Nanobody variants against a response regulator receiver domain-containing protein

Target sequence: MEVIMAKKIMLVEDDPLLAIVEEKLITKLGYKVVGKAQSGEEALRIISEIDPDIVIMDVQLAGDLDGIETTLQLHEKHQELPVIFLSGDDNAHVLHRAKQAGCIDFLLKPVSLGALSEPLEKAVKTLSSQTNFAA

Starting nanobody, the binder (numbered sequentially, as is the target): EVQLVESGGGVVQPGRSLRLSCAASGFTISEYLMHWVRQAPGKGLEWIGNIALAGTTKYNPSLKSLVTISRDDSTNTLYLQMNSLRAEDTAIYYCARSKPGIRGIDYWGKGTLVTVSS

Modelled complex:
Amino acid sequence: MEVIMAKKIMLVEDDPLLAIVEEKLITKLGYKVVGKAQSGEEALRIISEIDPDIVIMDVQLAGDLDGIETTLQLHEKHQELPVIFLSGDDNAHVLHRAKQAGCIDFLLKPVSLGALSEPLEKAVKTLSSQTNFAA
Amino acid sequence: EVQLVESGGGVVQPGRSLRLSCAASGFTISEYLMHWVRQAPGKGLEWIGNIALAGTTKYNPSLKSLVTISRDDSTNTLYLQMNSLRAEDTAIYYCARSKPGIRGIDYWGKGTLVTVSS
């Protein structure tokens, strides 16, 4: 008999103070943050190890990859892993790049509890769809 | 306006090889996950494999040694190479598209029938 487990969140955010706030919001909504990274390169390593259910990805990151480039690389191997972007910038170019990389939603920072709730529920619904073509 | 059109099906003898094509229009195939799926008579859908945006392929483990998926970005065409065909490979073969990071097929082709018959 399986206990229903909270969905596992990978949080990718280069600002450690924002990461604390974001983790508290995610936890308050009933999710479990199972990994954190400040750069795209670090995120790609950690995600391969911890196999999260959903990624919350800041577009601007430390290191050489931004969050959109990171997501493009991520989806080569983790093809159905849902991503929600966080960004301080929503100009048309950024939005187009985010859509191309594949995302559930794109949110302007700073994020609120209410703003995170619906995108996370949408990502969970995607996970329960039965079209999983296994890797 | 998205269209997926499979071709190359037909009657083929056991042991032979066959290459199916899927011509895509209305989108660029290298921007999506592209899949092959088949349905044998009276059976459910069976995923064959896919090719991701940068060309990484994944296959159904039961078919891995028998099939190869490729695409030609210059002609916007997806391919399925099938070798050593058997009677159980008789099926309607579909190409399909999905978005990265989102479960589910958003467009299906009409399918092409492959009949493996002695």
């Amino acid at each position: 008999m399986e206990v229903i487990m909270a969905k596992k969140i990978m949080l990718v955010e280069d600002d450690p103070l924002l990461a604390i706030v974001e983790e508290k919001l995610i936890t308050k909504l009933g999710y479990k943050v199972v990994g954190k990274a400040q750069s795209g390169e670090e995120a790609l390593r950690i995600i391969s190890e911890i196999d999260p259910d959903i990624v919350i990805m800041d577009v601007q990151l430390a290191g050489d990859l931004d969050g959109i480039e990171t997501t493009l690389q991520l989806h080569e191997k983790h093809q159905e892993l849902p991503v929600i972007f966080l960004s301080g910038d929503d100009n048309a170019h950024v939005l187009h790049r985010a859509k191309q990389a594949g995302c559930i939603d794109f949110l302007l920072k700073p994020v609120s509890l209410g703003a995170l709730s619906e995108p996370l529920e949408k990502a969970v619904k995607t996970l329960s769809s039965q079209t999983n073509f296994a890797a | 306006e998205v269209q997926l059109v499979e071709s190359g099906g037909g009657v083929v003898q056991p042991g032979r090889s066959l290459r199916l094509s899927c011509a895509a229009s209305g989108f660029t195939i290298s921007e999506y996950l592209m899949h092959w799926v088949r349905q044998a008579p009276g059976k459910g859908l069976e995923w064959i494999g896919n090719i991701a945006l940068a060309g990484t392929t994944k296959y159904n483990p039961s078919l891995k040694s028998l099939v190869t998926i490729s695409r030609d970005d210059s002609t916007n065409t997806l391919y399925l190479q099938m070798n050593s065909l058997r009677a159980e490979d008789t099926a309607i073969y579909y190409c399909a598209r999905s978005k990265p990071g989102i479960r589910g097929i958003d467009y299906w082709g009409k399918g092409t029938l492959v009949t493996v018959s002695s």

Every structure and outcome here reflects a computed prediction of the interface rather than a laboratory measurement.

1. Q: How does mutating the binder's proline 100 to leucine, in CDR3, affect the starting design?

A: The variant ranks far lower. Pro100 rests against the target's His75, whereas with leucine no reliable complex is predicted. Proline's rigid ring may hold the loop in a shape that fits here.

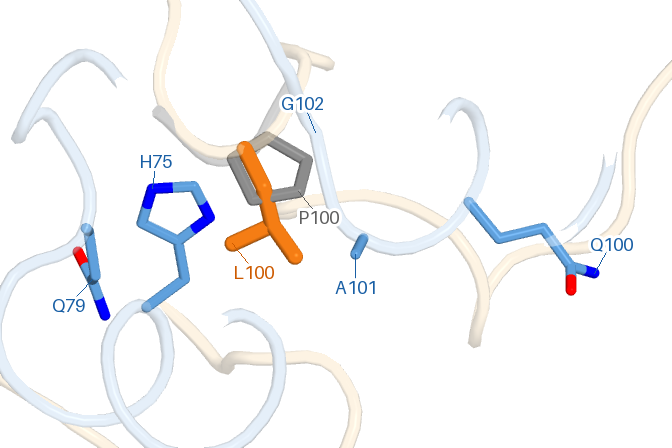
Proline 100 to leucine, with the old side chain gray, the new one orange and target residues, including His75, blue. Only one of the repeated predictions is pictured each time, with dashes for its possible hydrogen bonds; the description keeps to bonds found in a majority of the models.

2. Q: What happens on changing arginine 103 to alanine in CDR3?

A: The mutation is predicted to be neutral and is not kept. Arg103 forms a salt bridge with target Glu80, hydrogen-bonds to the Leu127 backbone and touches Thr126. Alanine retains only the Thr126 contact, but new hydrogen bonding from binder Lys99 to target Gln100 may compensate.

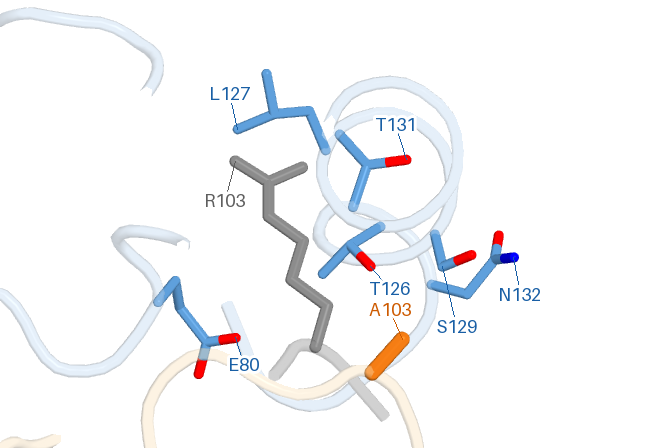
Arginine 103 to alanine, near target Glu80, Thr126 and Leu127.

3. Q: How does leucine 33 to threonine, in CDR1, fare?

A: It scores far below the starting design. Leu33 lies against target Gln79, and the variant cannot be placed on the target with confidence. The shorter, more polar threonine may cover Gln79 poorly.

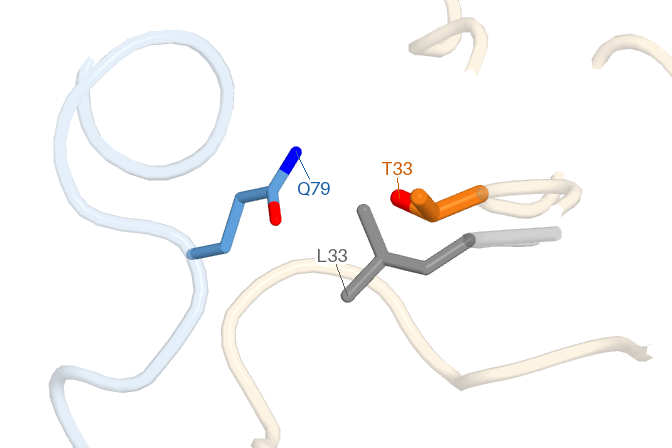
Leucine 33 to threonine, beside target Gln79.

4. Q: What about leucine 33 to glutamine?

A: This variant ranks lower than the start. Gln33 still touches target Gln79 and adds a hydrogen bond to its backbone, while binder His35 gains contact with target Phe133. These gains do not explain the drop; burying a polar amide may cost more than the bond repays.

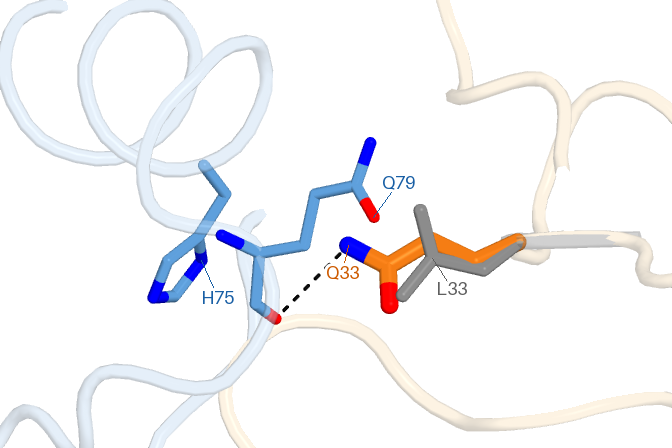
Leucine 33 to glutamine, with target His75 and Gln79.

5. Q: What is the effect of glycine 101 to valine in CDR3?

A: It is predicted to be strongly deleterious. Gly101 shares a backbone-to-backbone hydrogen bond with target Gln79, and valine leaves the docking uncertain. Its branched side chain may crowd this close approach or distort the loop.

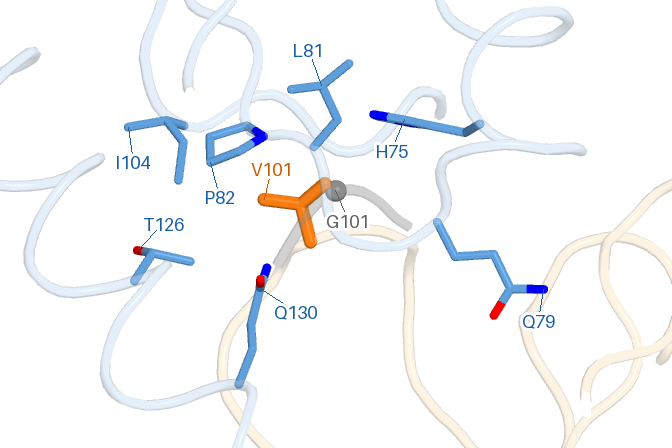
Glycine 101 to valine, near target Gln79, Leu81 and Pro82.

6. Q: How does glycine 101 to proline compare with the starting design?

A: It ranks about level and is not adopted. Pro101 nestles against target Glu80, Leu81, Pro82 and Thr126, while binder Ile102 takes over the backbone bond to target Gln79. These gains may offset binder Glu31's lost hydrogen bond and Arg103's lost salt bridge. Side-chain bulk alone therefore seems insufficient to explain valine's result.

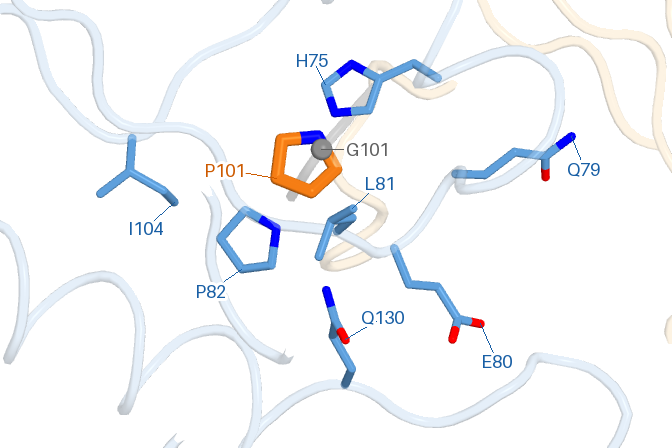
Glycine 101 to proline, among target Gln79, Glu80, Leu81 and Pro82.

7. Q: What follows from combining glutamate 31 to asparagine in CDR1 with arginine 103 to proline in CDR3?

A: The variant ranks higher, and both mutations are carried forward. Glu31's hydrogen bond to target Gln100 gives way to a glancing contact. Pro103 gives up arginine's polar bonds but sits against target Glu80, Thr126, Ser129 and Gln130, perhaps also stiffening the loop. This comparison cannot credit either mutation alone.

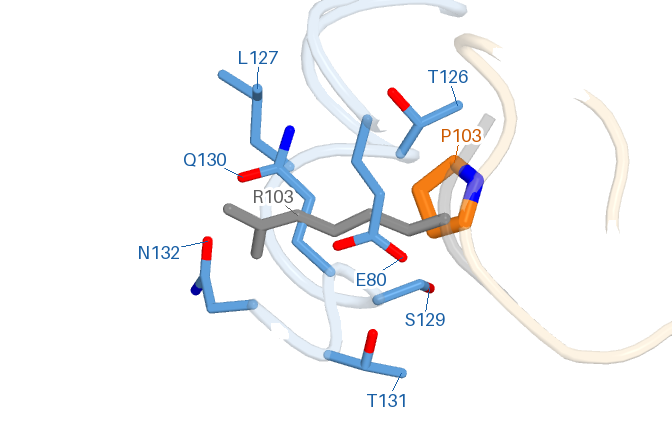
Arginine 103 to proline, with target Glu80, Thr126, Ser129 and Gln130.

8. Q: In this background, what does proline 103 to alanine do?

A: It scores far below the best design so far. Alanine keeps contact with target Thr126 and Ser129 but loses Glu80 and Gln130. Since binder Asn31 is unchanged, the ring itself appears to matter, through its contacts or its rigidity.

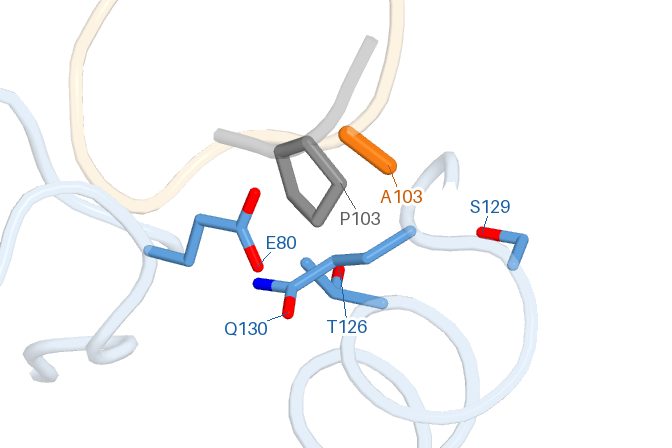
Proline 103 to alanine, facing target Glu80, Thr126, Ser129 and Gln130.

9. Q: How do histidine 35 to tyrosine in CDR1 and glycine 104 to glutamate in CDR3 fare together?

A: The pair ranks far lower. Beforehand, His35 meets target Phe133 and Gly104 grazes target Glu80 and Thr131; afterward, no dependable arrangement emerges. Tyrosine could be too bulky, or glutamate could repel Glu80, but their effects cannot be separated.

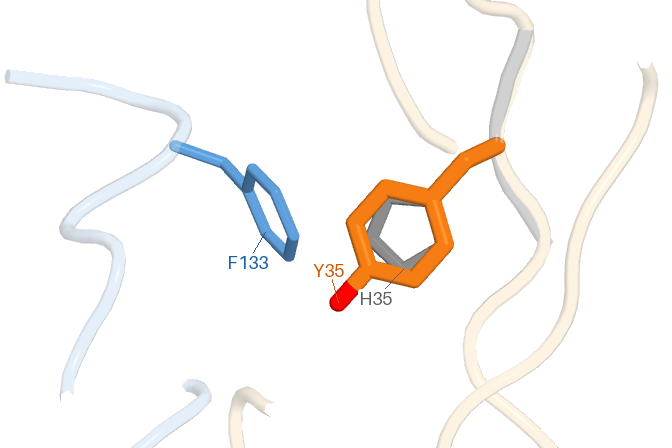
Histidine 35 to tyrosine beside target Phe133, with the variant laid onto the earlier design's pose.

10. Q: What comes of alanine 54 to leucine in CDR2?

A: The mutation is predicted to be beneficial and is kept. Leucine preserves alanine's contact and backbone hydrogen bond with target Glu76 and also reaches Leu72 and Gln73 on that helix. Binder Gly55 and Thr56 add contacts to Glu76 too. The longer hydrophobic side chain probably covers helix surface that alanine leaves open.

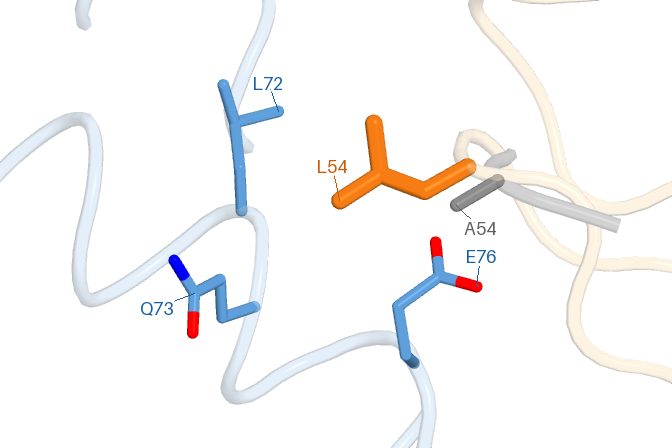
Alanine 54 to leucine, alongside target Leu72, Gln73 and Glu76.

11. Q: Where does asparagine 31 to tyrosine, in CDR1, rank?

A: It roughly ties with the best design so far, so Asn31 stays. Tyrosine leans on target Gln100, which asparagine only brushes. Extra contact with this polar residue seems to add little.

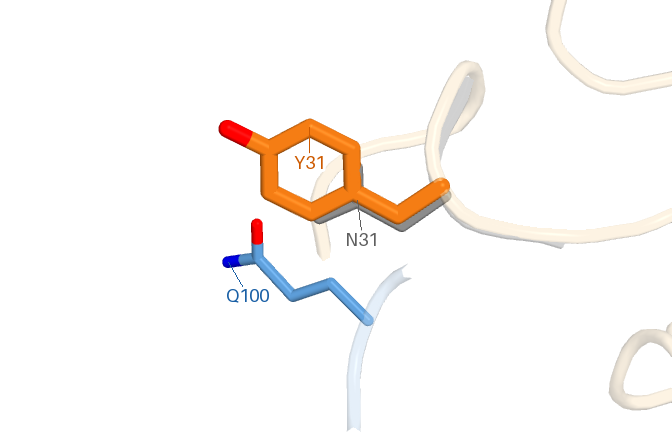
Asparagine 31 to tyrosine, next to target Gln100.

12. Q: What does isoleucine 29 to phenylalanine do in CDR1?

A: The variant scores above the best design so far and replaces it. Neither residue consistently touches the target, so contacts do not explain the gain. The aromatic ring may support CDR1 from within the nanobody.

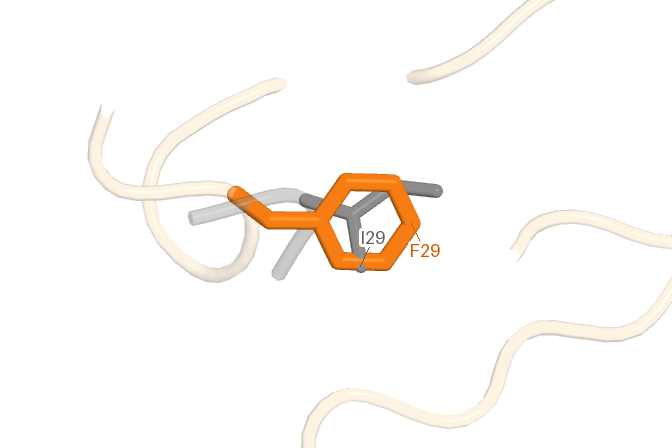
Isoleucine 29 to phenylalanine, with no target residue close enough to be drawn.

13. Q: How does the design respond to glycine 104 to lysine in CDR3?

A: It ranks much lower. Gly104's backbone now hydrogen-bonds to target Glu80, while lysine makes no lasting contact, even though its charge complements that glutamate. The loop may need glycine's small size or backbone freedom.

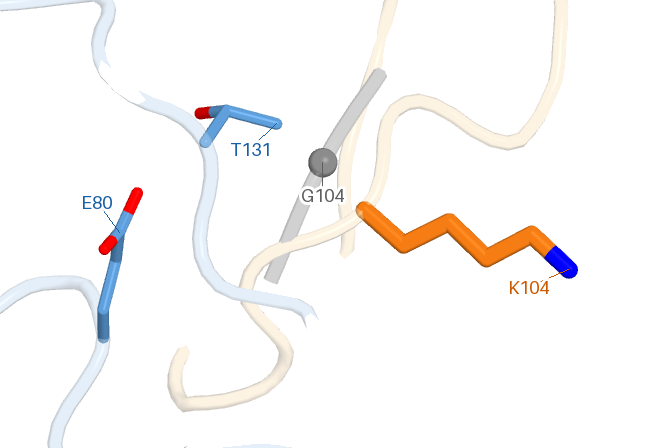
Glycine 104 to lysine, near target Glu80 and Thr131.

14. Q: What results from pairing leucine 33 to threonine in CDR1 with lysine 99 to tyrosine in CDR3?

A: The combination is predicted to be strongly deleterious. Binder Leu33 covers target Gln79, and binder Lys99 lightly touches the target's own Lys99; the variant has no trustworthy placement. Threonine alone ranks far lower in variant 3 and could account for this, leaving tyrosine's effect unknown.

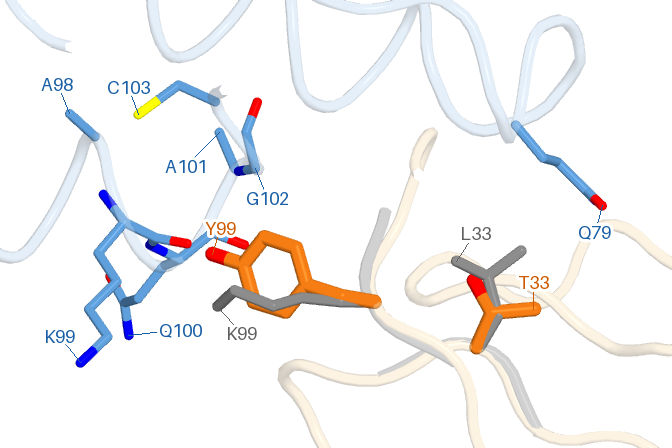
Leucine 33 to threonine and lysine 99 to tyrosine, laid onto the earlier design's pose near target Gln79, Lys99 and Gln100.

15. Q: How does leucine 53 to phenylalanine, in CDR2, turn out?

A: It scores far below the best design so far. Both residues touch target Leu72, but Phe53 lacks leucine's backbone hydrogen bond to target Glu76, and binder Leu54 loses its contact with Leu72. The larger ring may push CDR2 out of position along the helix.

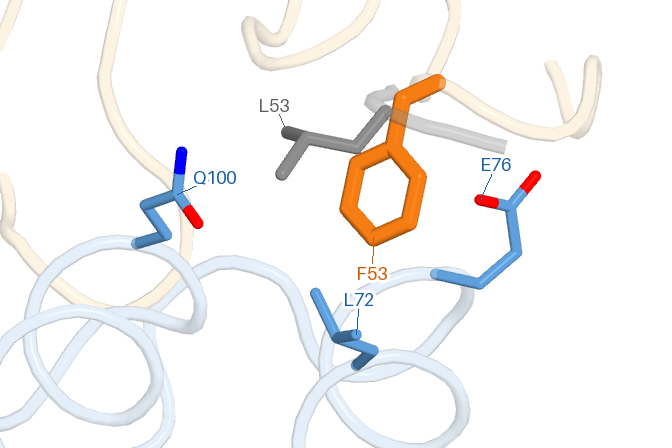
Leucine 53 to phenylalanine, with target Leu72, Glu76 and Gln100.

16. Q: What is the outcome of asparagine 50 to tyrosine in CDR2 together with proline 100 to isoleucine in CDR3?

A: The variant ranks far lower. Asn50 hydrogen-bonds to target Gln79, and Pro100 fits against target His75, Ala101 and Gly102; with both replaced, the predicted complex is unreliable. Losing proline may be enough, as variant 1 suggests, so tyrosine cannot be judged separately.

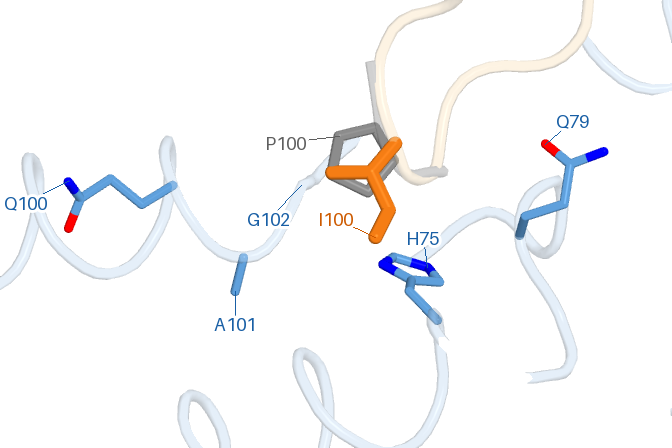
Proline 100 to isoleucine, near target His75, Ala101 and Gly102.

The best design overall is variant 12: EVQLVESGGGVVQPGRSLRLSCAASGFTFSNYLMHWVRQAPGKGLEWIGNIALLGTTKYNPSLKSLVTISRDDSTNTLYLQMNSLRAEDTAIYYCARSKPGIPGIDYWGKGTLVTVSS

It carries isoleucine 29 to phenylalanine, glutamate 31 to asparagine, alanine 54 to leucine and arginine 103 to proline. It ranks far higher than the start, and its interface is predicted with confidence.

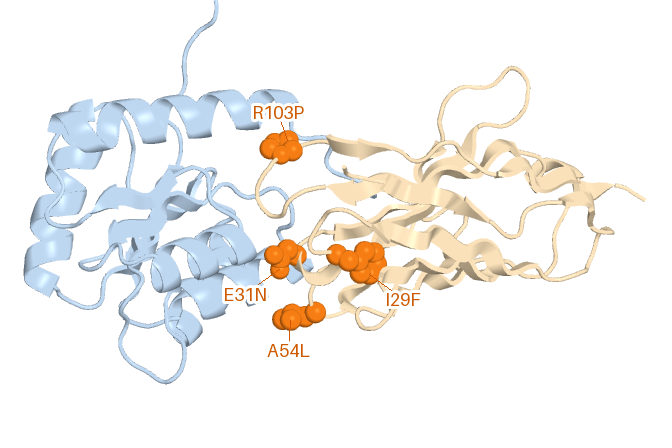
The final complex, with the target pale blue, the binder pale orange and side chains that differ from the start as orange spheres.

Against this target, the predictions favor a binder whose CDR2 surrounds target Glu76 with hydrogen bonds from its backbone and Thr56, while leucines at binder positions 53 and 54 cover target Leu72. Target Gln79 is met by the binder's hydrophobic Leu33, polar Asn50, Lys58 and the Gly101 backbone. In CDR3, the predictions favor rigid prolines at 100 and 103, glycine at 104, and glycine or proline at 101. Binder His35, Trp47 and Ile105 gather around target Phe133, though none is varied alone. Phenylalanine is preferred at binder position 29 despite making no steady contact, and position 31 accepts asparagine or tyrosine.

In the binder, the predictions disfavor polar replacements for Leu33, phenylalanine at 53, leucine at 100, valine at 101, alanine in place of Pro103 and lysine at 104. Overall, they appear to reward close fit and preserved loop shape more than added bulk or charge.